The target was the CBM20 domain of glucoamylase ARB_02327-1 from Arthroderma benhamiae.

Target sequence: TALPTKNNVRFRLLATTQVGEDVFLVGSIPELGSWDVKKAVPLNADIYADNCHQWYVDIELPTAVAFEYKFIRKRGGEVVWEQDPNRKYTVPQTCGVSGAIKRDTWR

Starting antibody Fv, with heavy (H:) and light (L:) chains each numbered sequentially: VH: QITLKESGPTLVKPTQTLTLTCTVSGFSLTGRQAHWIRQPPGKALEWLGVIYAKGTTDYNAAFMSRLTITKDNSKNQVVLTMNNMDPVDTATYYCARDSGSPYAFDYWGQGTLVTVSS VL: DIQMTQSPSSLSASVGDRVTITCKASQDIQNGVAWYQQKPGKAPKLLIYDASHRHTGVPDRFSGSGYGTDFTFTISSLQPEDIATYFCQQEDSTPLTFGQGTKLEIK

Computed backbone of the complex, before any changes:
């Protein structure tokens, strides 16, 4: 009955993007690149349709560790950061729990 | 273009191990997850587990003691292994891909009926 | 685990009728509901996700609504090809769970 030390998290972002624009996740913990844009985690948008502007990534993260994060957009070498303040999250630590979803909308 | 297809034995004896292979096409397992879901005859769908793009897994707790999901990205294959099969495990087994943003399944294999009997 | 309770278990209706099926979640899942159509011998087909968004290629007569724990799926004008079993699914966390289904028949 040991509690899990890691859990899979789906980060989901609603954000309208244009062709050629990529979205990344960056945050305070090593798994999220320790705020280094070069180590940001890319999101996938294979399912974006005219009526659905959604991005996601699945990533295993340590449970019970509070961290901060932001999304960034990249277009033609430019990086656009999400507005302040940083988002905050702590991955749930629950016996027998598998994946969790963090639902966000670009601010 | 995007397809998933289940293959493996259709008859398994009680206590034996079931191994099913899902072969995918039209997308890469390095960028996408794959799930196993089953449906006993005349009953609701039961989610078994998922293997994510990076190779981590989540399993339904009801099955996790006897369930393993693995993959080979270069062969475009996801493999379900389920130990100690019992007649109650008789079901159609599907592999499926979720849509990414929500956990909703937009692509399914045709399914394969696995019968567990003496 | 989140339980999805679907009603009715079966339904008989005429072509042109408005058909309504409901699902209740055992806990708040916000808009995290998908609806599927399954014809005999076939895999389920995704119709609705995020409670109210139609999947690509799904006819306008199919719609969904709801938030929290109570969700509704509607066929506005039943067509002969809509004979099938319909399922709800919570899309909020793993283990993903499904309703028991509603078998829809033509009178």
């Amino acid at each position: 009955t040991a509690l899990p030390t890691k859990n899979n998290v789906r980060f989901r972002l609603l954000a309208t993007t244009q062709v050629g624009e990529d979205v990344f996740l960056v945050g305070s913990i090593p798994e999220l690149g320790s705020w280094d844009v070069k180590k940001a985690v890319p999101l996938n948008a294979d399912i974006y349709a005219d009526n659905c502007h959604q991005w996601y990534v699945d990533i295993e993260l340590p449970t019970a560790v509070a961290f901060e994060y932001k999304f960034i957009r990249k277009r033609g070498g430019e990086v656009v950061w999400e507005q302040d303040p940083n988002r905050k999250y702590t991955v749930p630590q629950t016996c027998g729990v598998s994946g969790a979803i963090k639902r966000d909308t670009w601010r | 273009q995007i397809t998933l297809k289940e293959s493996g034995p259709t008859l398994v004896k009680p206590t034996q191990t079931l191994t099913l292979t899902c072969t995918v096409s039209g997308f890469s397992l390095t960028g996408r997850q794959a799930h196993w879901i089953r449906q006993p005859p005349g009953k609701a769908l039961e989610w078994l587990g998922v293997i994510y793009a990076k190779g981590t897994t989540d399993y339904n707790a009801a099955f996790m003691s006897r369930l393993t999901i693995t993959k080979d990205n270069s062969k475009n294959q996801v493999v379900l292994t389920m130990n100690n099969m019992d007649p109650v495990d008789t079901a159609t087994y599907y592999c499926a891909r979720d849509s990414g943003s929500p956990y909703a399944f937009d692509y399914w294999g045709q399914g394969t009926l696995v019968t567990v009997s003496s | 685990d989140i339980q999805m309770t679907q009603s009715p278990s079966s339904l008989s209706a005429s072509v042109g009728d408005r058909v309504t099926i409901t699902c209740k979640a055992s806990q708040d899942i916000q808009n995290g509901v998908a609806w599927y159509q399954q014809k005999p011998g076939k895999a389920p087909k995704l119709l609705i996700y995020d409670a109210s968004h139609r999947h690509t290629g799904v006819p306008d007569r199919f719609s969904g609504s709801g938030y929290g724990t109570d969700f509704t799926f509607t066929i506005s004008s039943l067509q002969p090809e809509d004979i099938a079993t319909y399922f709800c699914q919570q899309e909020d966390s793993t283990p993903l769970t499904f309703g028991q289904g509603t078998k829809l028949e033509i009178k």

Every structure and binding outcome described here was predicted by computer rather than measured.

The first design carried H:T57->Q in CDR-H2 and was predicted to roughly match the starting antibody. H:T57 had made a backbone hydrogen bond to target N8, whereas the glutamine found no steady partner. H:T56 and H:D58 also lost their bonds to N8, but H:Y52 picked one up, and new packing appeared against target Y56 and I59. These shifts may have offset one another. The starting antibody remained the working design.

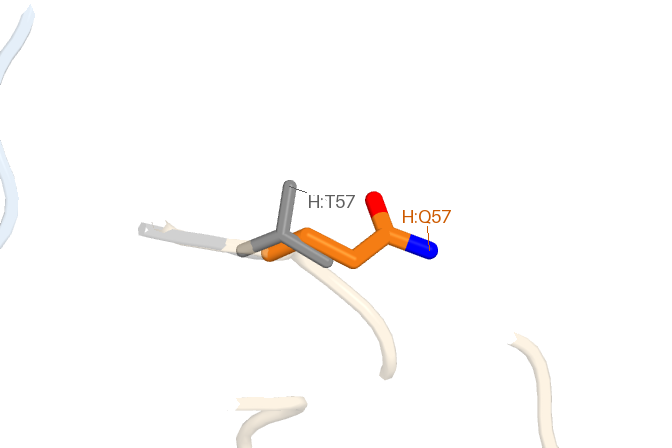
H:T57->Q, with the old side chain in gray and the new in orange; target residues, blue in close-ups, are too distant to appear here. The close-ups each come from a single predicted structure, whose polar contacts are dashed; the text follows the consensus of the predictions, so the two can differ.

When H:S99->R + L:R54->L was introduced, predicted binding was probably weakened. In CDR-H3, H:S99 had only grazed target I47, and the arginine formed a salt bridge with target D46. However, H:R32 lost its own bridge to D46, so one charge pair simply replaced another. Neither residue at L:54, in CDR-L2, held a steady contact. The mutations could not be judged separately, and both were dropped.

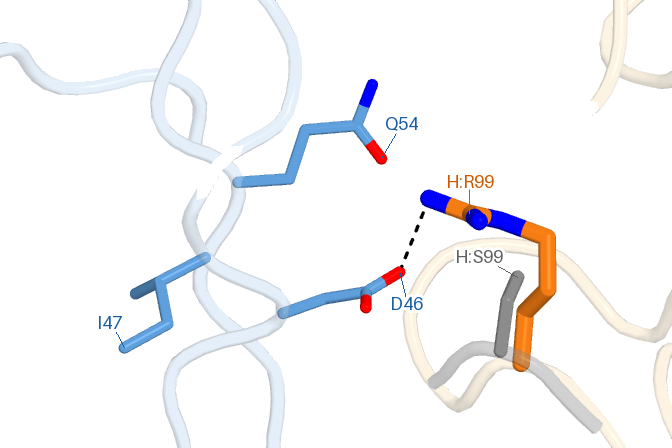
H:S99->R beside target D46, I47 and Q54.

The H:R32->I variant showed essentially unchanged predicted binding. This CDR-H1 arginine had made a salt bridge to target D46 and a hydrogen bond to target Y56, while isoleucine merely brushed I47 and Y56. New contacts, including a bond from H:K54 to the backbone of target D58, may have compensated. Salt bridges can also be worth little when water solvates the separated charges well. The arginine stayed.

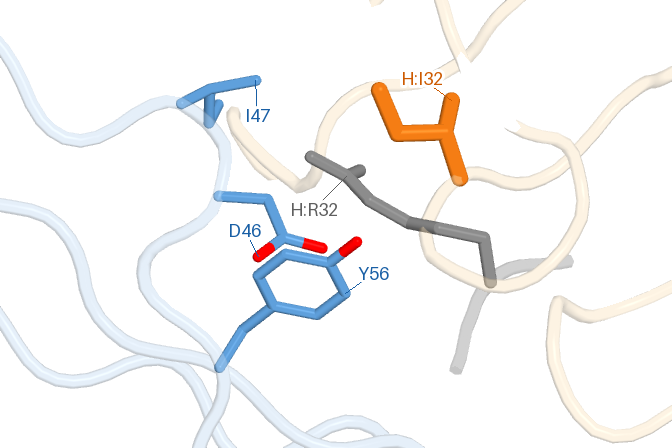
H:R32->I with target D46, I47 and Y56.

Set against the working design, H:S101->G + H:P102->T was predicted to outperform it. In CDR-H3, glycine gave up the serine's hydrogen bonds and packing with target R12 and Q54. Next door, where proline had made only glancing contact, threonine formed a backbone hydrogen bond to target R10. The light chain gained backbone-to-backbone bonds with target G99 and I101 and a salt bridge from L:D50 to target R103, although CDR-H2 lost bonds to target N8. A more flexible loop may have let the antibody settle more favorably. Both mutations were carried forward.

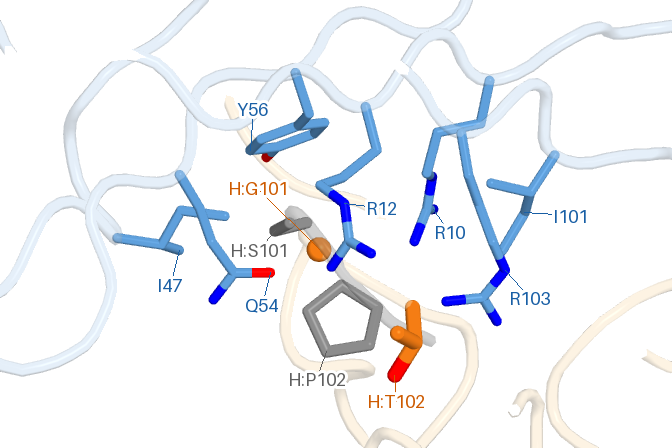
H:S101->G + H:P102->T among target residues including R10, R12, Q54 and I101.

Adding H:R32->W + L:S93->Q left computed binding about where it was. Tryptophan rested against target D46 in place of the arginine's salt bridge, and the hydrogen bond to target Y56 disappeared. In CDR-L3, glutamine skimmed target G99 and A100 much as serine had. Once again, the charge at H:32 looked dispensable. Neither mutation was kept.

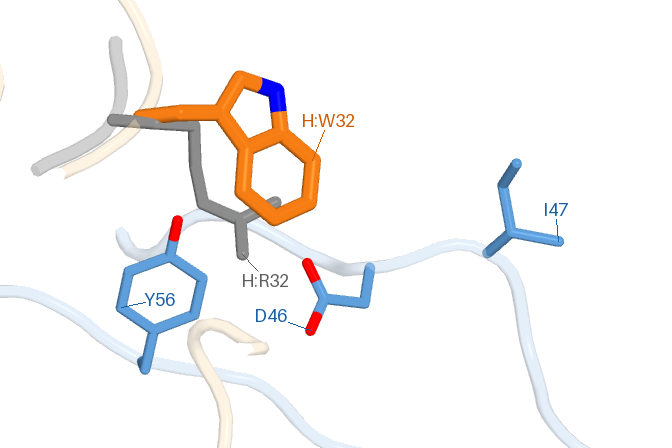
H:R32->W next to target D46, I47 and Y56.

The H:T56->N + L:D92->N variant showed slightly better predicted binding. In CDR-H2, asparagine packed against target E60, which threonine had hardly reached. In CDR-L3, L:N92 kept the backbone pairing with target I101 and exchanged the aspartate's salt bridge to target R103 for a hydrogen bond. A neutral amide may have been enough there because L:D50 already supplied a negative charge, but either mutation could have produced the small gain. This became the working design.

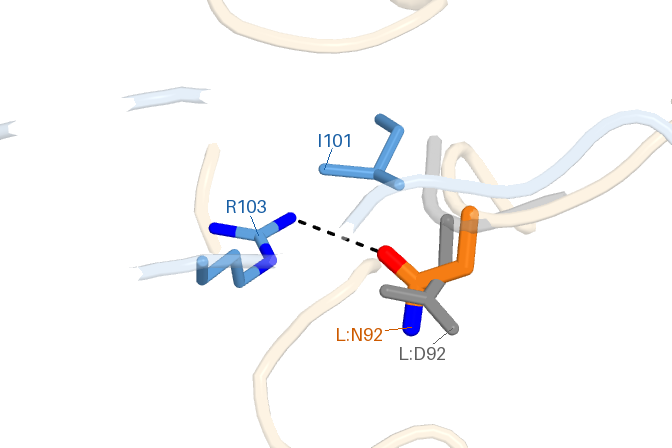
L:D92->N with target I101 and R103.

A design carrying H:Y52->L + H:D98->Y was predicted to fall far short of the working design. H:Y52, in CDR-H2, had lain against target N8 and D58, and H:D98, in CDR-H3, had formed a salt bridge with target R10. The mutated antibody could not be placed reliably on the target, so its new contacts were unknown. Losing the aromatic ring, the charge or both could have been responsible. The pair was discarded.

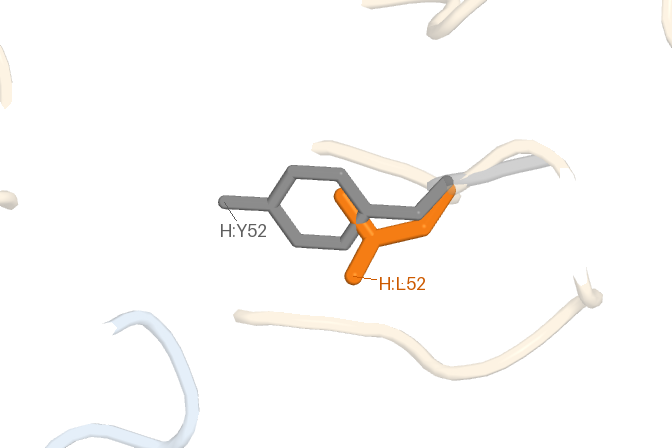
H:Y52->L, with the previous binder overlaid on the new pose and no target residue near enough to draw.

When L:G32->W was introduced, modelled binding improved slightly. With no side chain, this CDR-L1 glycine had scarcely met target R103, whereas tryptophan packed against it. An aromatic ring is a natural partner for arginine's flat, positively charged tip. H:N56 and H:Y103 also gained hydrogen bonds, to target N8 and G99 respectively, but L:D50 lost its salt bridges to target R12 and R103, which may have limited the benefit. The tryptophan joined the working design.

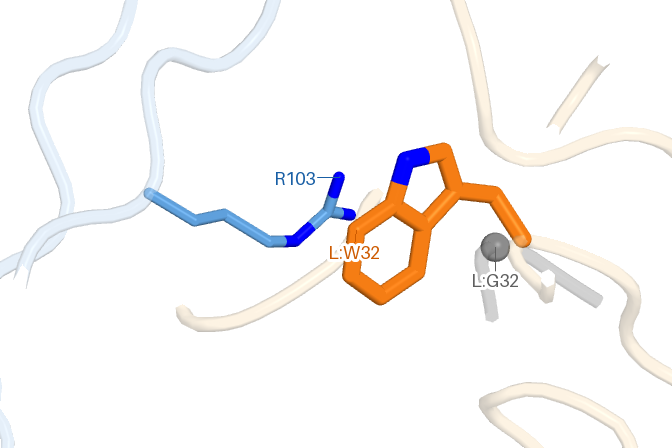
L:G32->W beside target R103.

The H:D98->Y variant showed far poorer predicted binding. It removed the carboxylate that paired with target R10, and no dependable binding arrangement emerged. Because this mutation stood alone, the damage could be traced to H:98, most likely through the lost charge pair, the added bulk or both. It could also account for the earlier result with H:Y52->L, leaving the leucine's own effect unknown. H:D98 was retained.

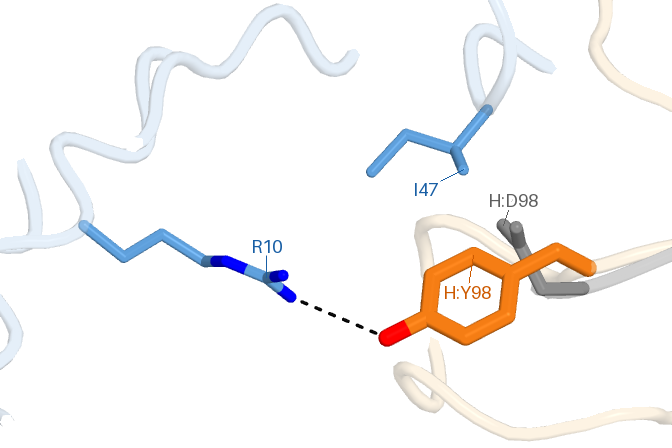
H:D98->Y near target R10 and I47, with the previous binder overlaid on the new pose.

Compared with the working design, H:D58->N + H:T102->S came out about level in the predictions. Both swaps were conservative and preserved their contacts. The CDR-H2 asparagine hydrogen-bonded to target S98 as aspartate had, suggesting that this contact needed no charge. Serine kept the bond to target R10, which ran through the binder's backbone and so did not require threonine's methyl group. The working design was left as it was.

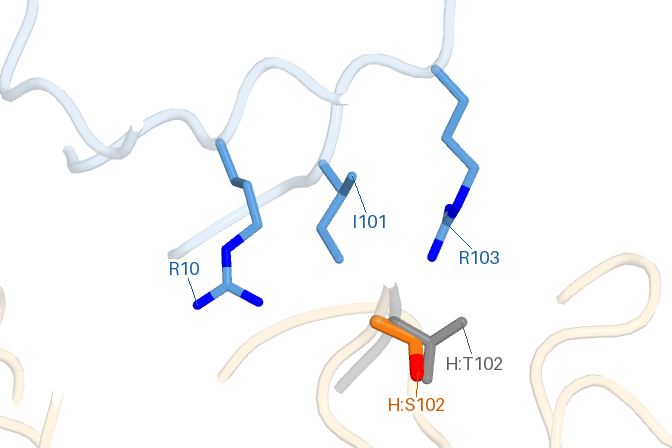
H:T102->S with target R10, I101 and R103.

With H:G100->D + L:W32->E introduced, predicted binding weakened sharply. H:G100 had offered a backbone hydrogen bond to target R10, and L:W32 had leaned on target R103. Acids near two arginines might sound attractive, but the model gave no trustworthy placement for this antibody. CDR-H3 may have needed glycine's small size or backbone freedom, although the light-chain mutation could also have been to blame. Neither was adopted.

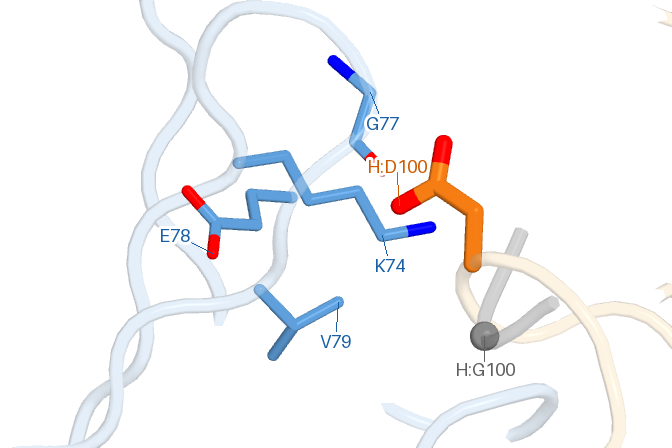
H:G100->D near target K74, G77, E78 and V79, with the previous binder overlaid on the new pose.

The H:Q33->P + L:S93->Q variant showed no real change in computed binding. Both positions touched the target only lightly before and after, H:33 in CDR-H1 near target R10 and D58, and L:93 near target G99. Elsewhere, some hydrogen bonds to target S98 and G99 gave way while H:W47 and H:D58 gained packing against target V97, apparently an even trade. The mutations were not carried forward.

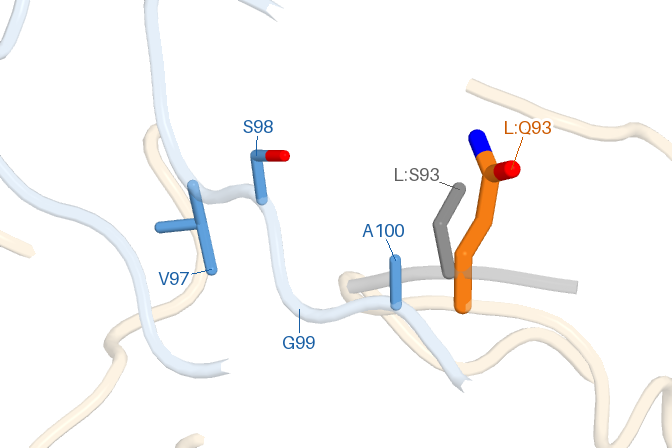
L:S93->Q alongside target V97, S98, G99 and A100.

The combination H:Y52->N + H:G100->W was predicted to underperform the working design by a wide margin. It removed the ring that covered target N8 and D58, and it put the largest side chain where glycine had bonded to target R10. The resulting complex was too uncertain for its contacts to be read. Lost packing and a crowded CDR-H3 were both plausible causes, and the pair was set aside.

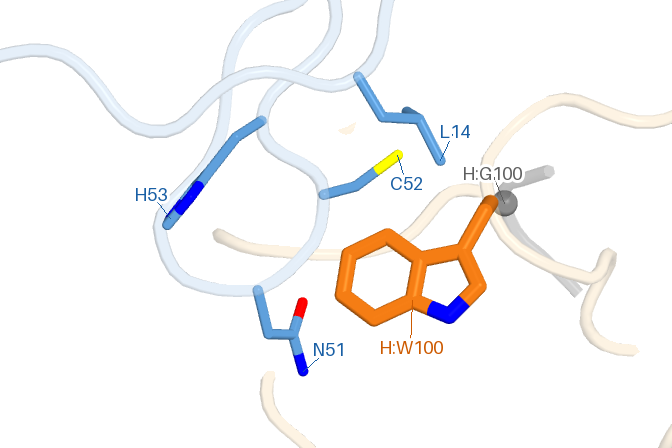
H:G100->W near target L14, N51, C52 and H53, with the previous binder overlaid on the new pose.

When H:Y52->R + L:W32->E was introduced, predicted binding became much weaker. Both new residues kept their predecessors' packing partners and added salt bridges, H:R52 to target D58 and L:E32 to target R103. Yet H:R52 also brought a positive charge close to target R10, H:N56 lost its packing against target E60, and L:T94 lost bonds to target S98 and G99. Repulsion and these losses may have outweighed the new charge pairs, though neither mutation was tested alone. The working design stood.

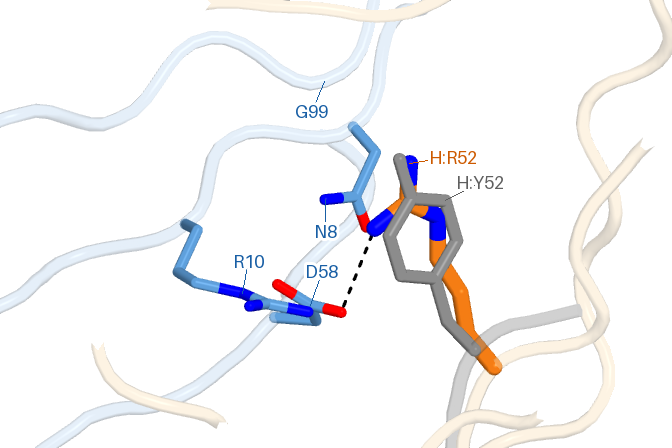
H:Y52->R among target N8, R10, D58 and G99.

The H:Q33->L + L:W32->G variant showed better predicted binding. Leucine, like glutamine, only grazed target R10 and D58, and glycine surrendered the packing against target R103. Contacts grew around target V97, G99 and I101, while hydrogen bonds to target Y56 and N8 were lost.

Restoring L:G32 undid a mutation that had helped slightly, leaving H:Q33->L as the only difference from the working design before tryptophan was added. That pointed to leucine as the source of the gain, although its own sparse contacts did not explain why. Both changes entered the working design.

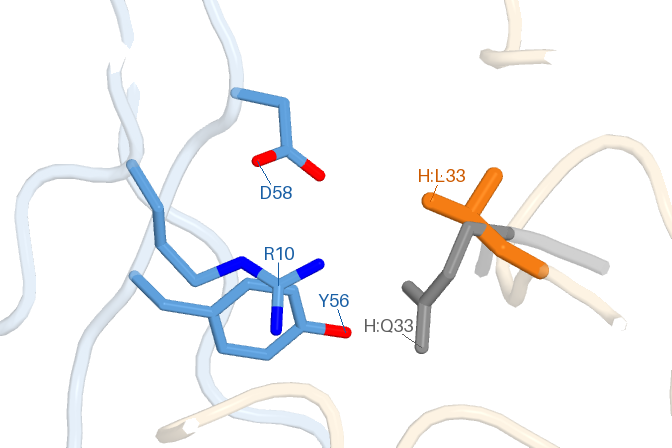
H:Q33->L with target R10, Y56 and D58.

Against that working design, H:T102->S + L:N92->D probably underperformed in the predictions. Serine kept the backbone bond to target R10 but lost threonine's packing against target I101. Aspartate restored a salt bridge to target R103 but lost asparagine's backbone pairing and packing with I101. A looser hold on I101 was a plausible cause. H:T102->S had been tolerated in an earlier pair, but the background differed, so the effect could not be assigned to either mutation. Both were left out.

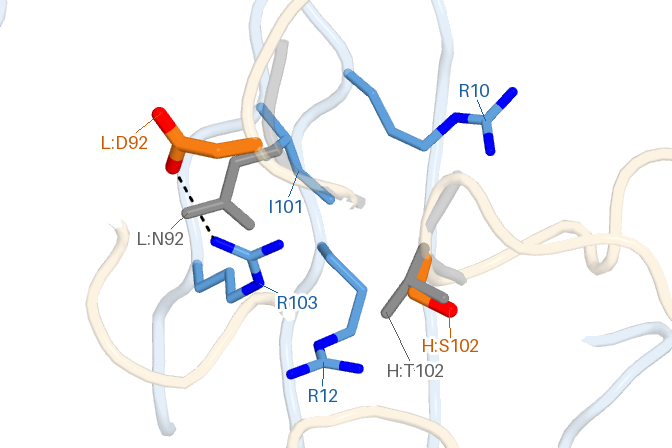
L:N92->D + H:T102->S with target R10, R12, I101 and R103.

The best design overall carried H:Q33->L + H:T56->N + H:S101->G + H:P102->T + L:D92->N. It was predicted to bind far better than the starting antibody, with a confidently modelled interface.

Final sequence: VH: QITLKESGPTLVKPTQTLTLTCTVSGFSLTGRLAHWIRQPPGKALEWLGVIYAKGNTDYNAAFMSRLTITKDNSKNQVVLTMNNMDPVDTATYYCARDSGGTYAFDYWGQGTLVTVSS VL: DIQMTQSPSSLSASVGDRVTITCKASQDIQNGVAWYQQKPGKAPKLLIYDASHRHTGVPDRFSGSGYGTDFTFTISSLQPEDIATYFCQQENSTPLTFGQGTKLEIK

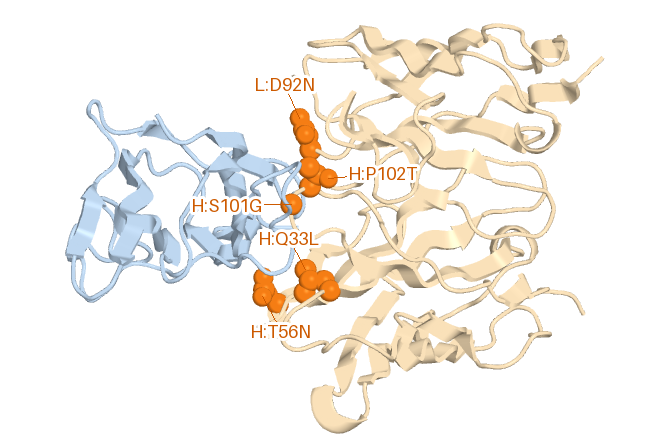
The whole final complex, with the target in pale blue, the binder in pale orange and side chains that differ from the start as orange spheres.

Taken together, the predictions favored a binder that surrounded target R10 with CDR-H3: aspartate at H:98 for a salt bridge, backbone hydrogen bonds from H:G100 and H:T102, and the ring of H:Y103 for packing. Glycine and threonine at H:101 and H:102 were preferred as a pair over serine and proline, and leucine was preferred over glutamine at H:33. In CDR-H2, the favored arrangement placed aromatic H:Y52 against target N8 and D58, with H:N56 against target E60.

On the light chain, the predictions favored meeting target R12 and R103 with acids, L:D50 reaching both and L:E91 reaching R103. Neutral, polar L:N92 and L:T94 paired backbone to backbone with target I101 and G99. There was more latitude at H:32, H:57 and L:93, where the tested changes made little difference.

The clearest thing to avoid was replacing H:D98 with a bulky, neutral tyrosine. Every design that altered H:Y52 or H:G100, or placed glutamate at L:32, also had much poorer predicted binding, though always with a second mutation present. Extra salt bridges were no guarantee of improvement: the predictions favored keeping the contacts around target R10 and the close fit along target G99 to I101.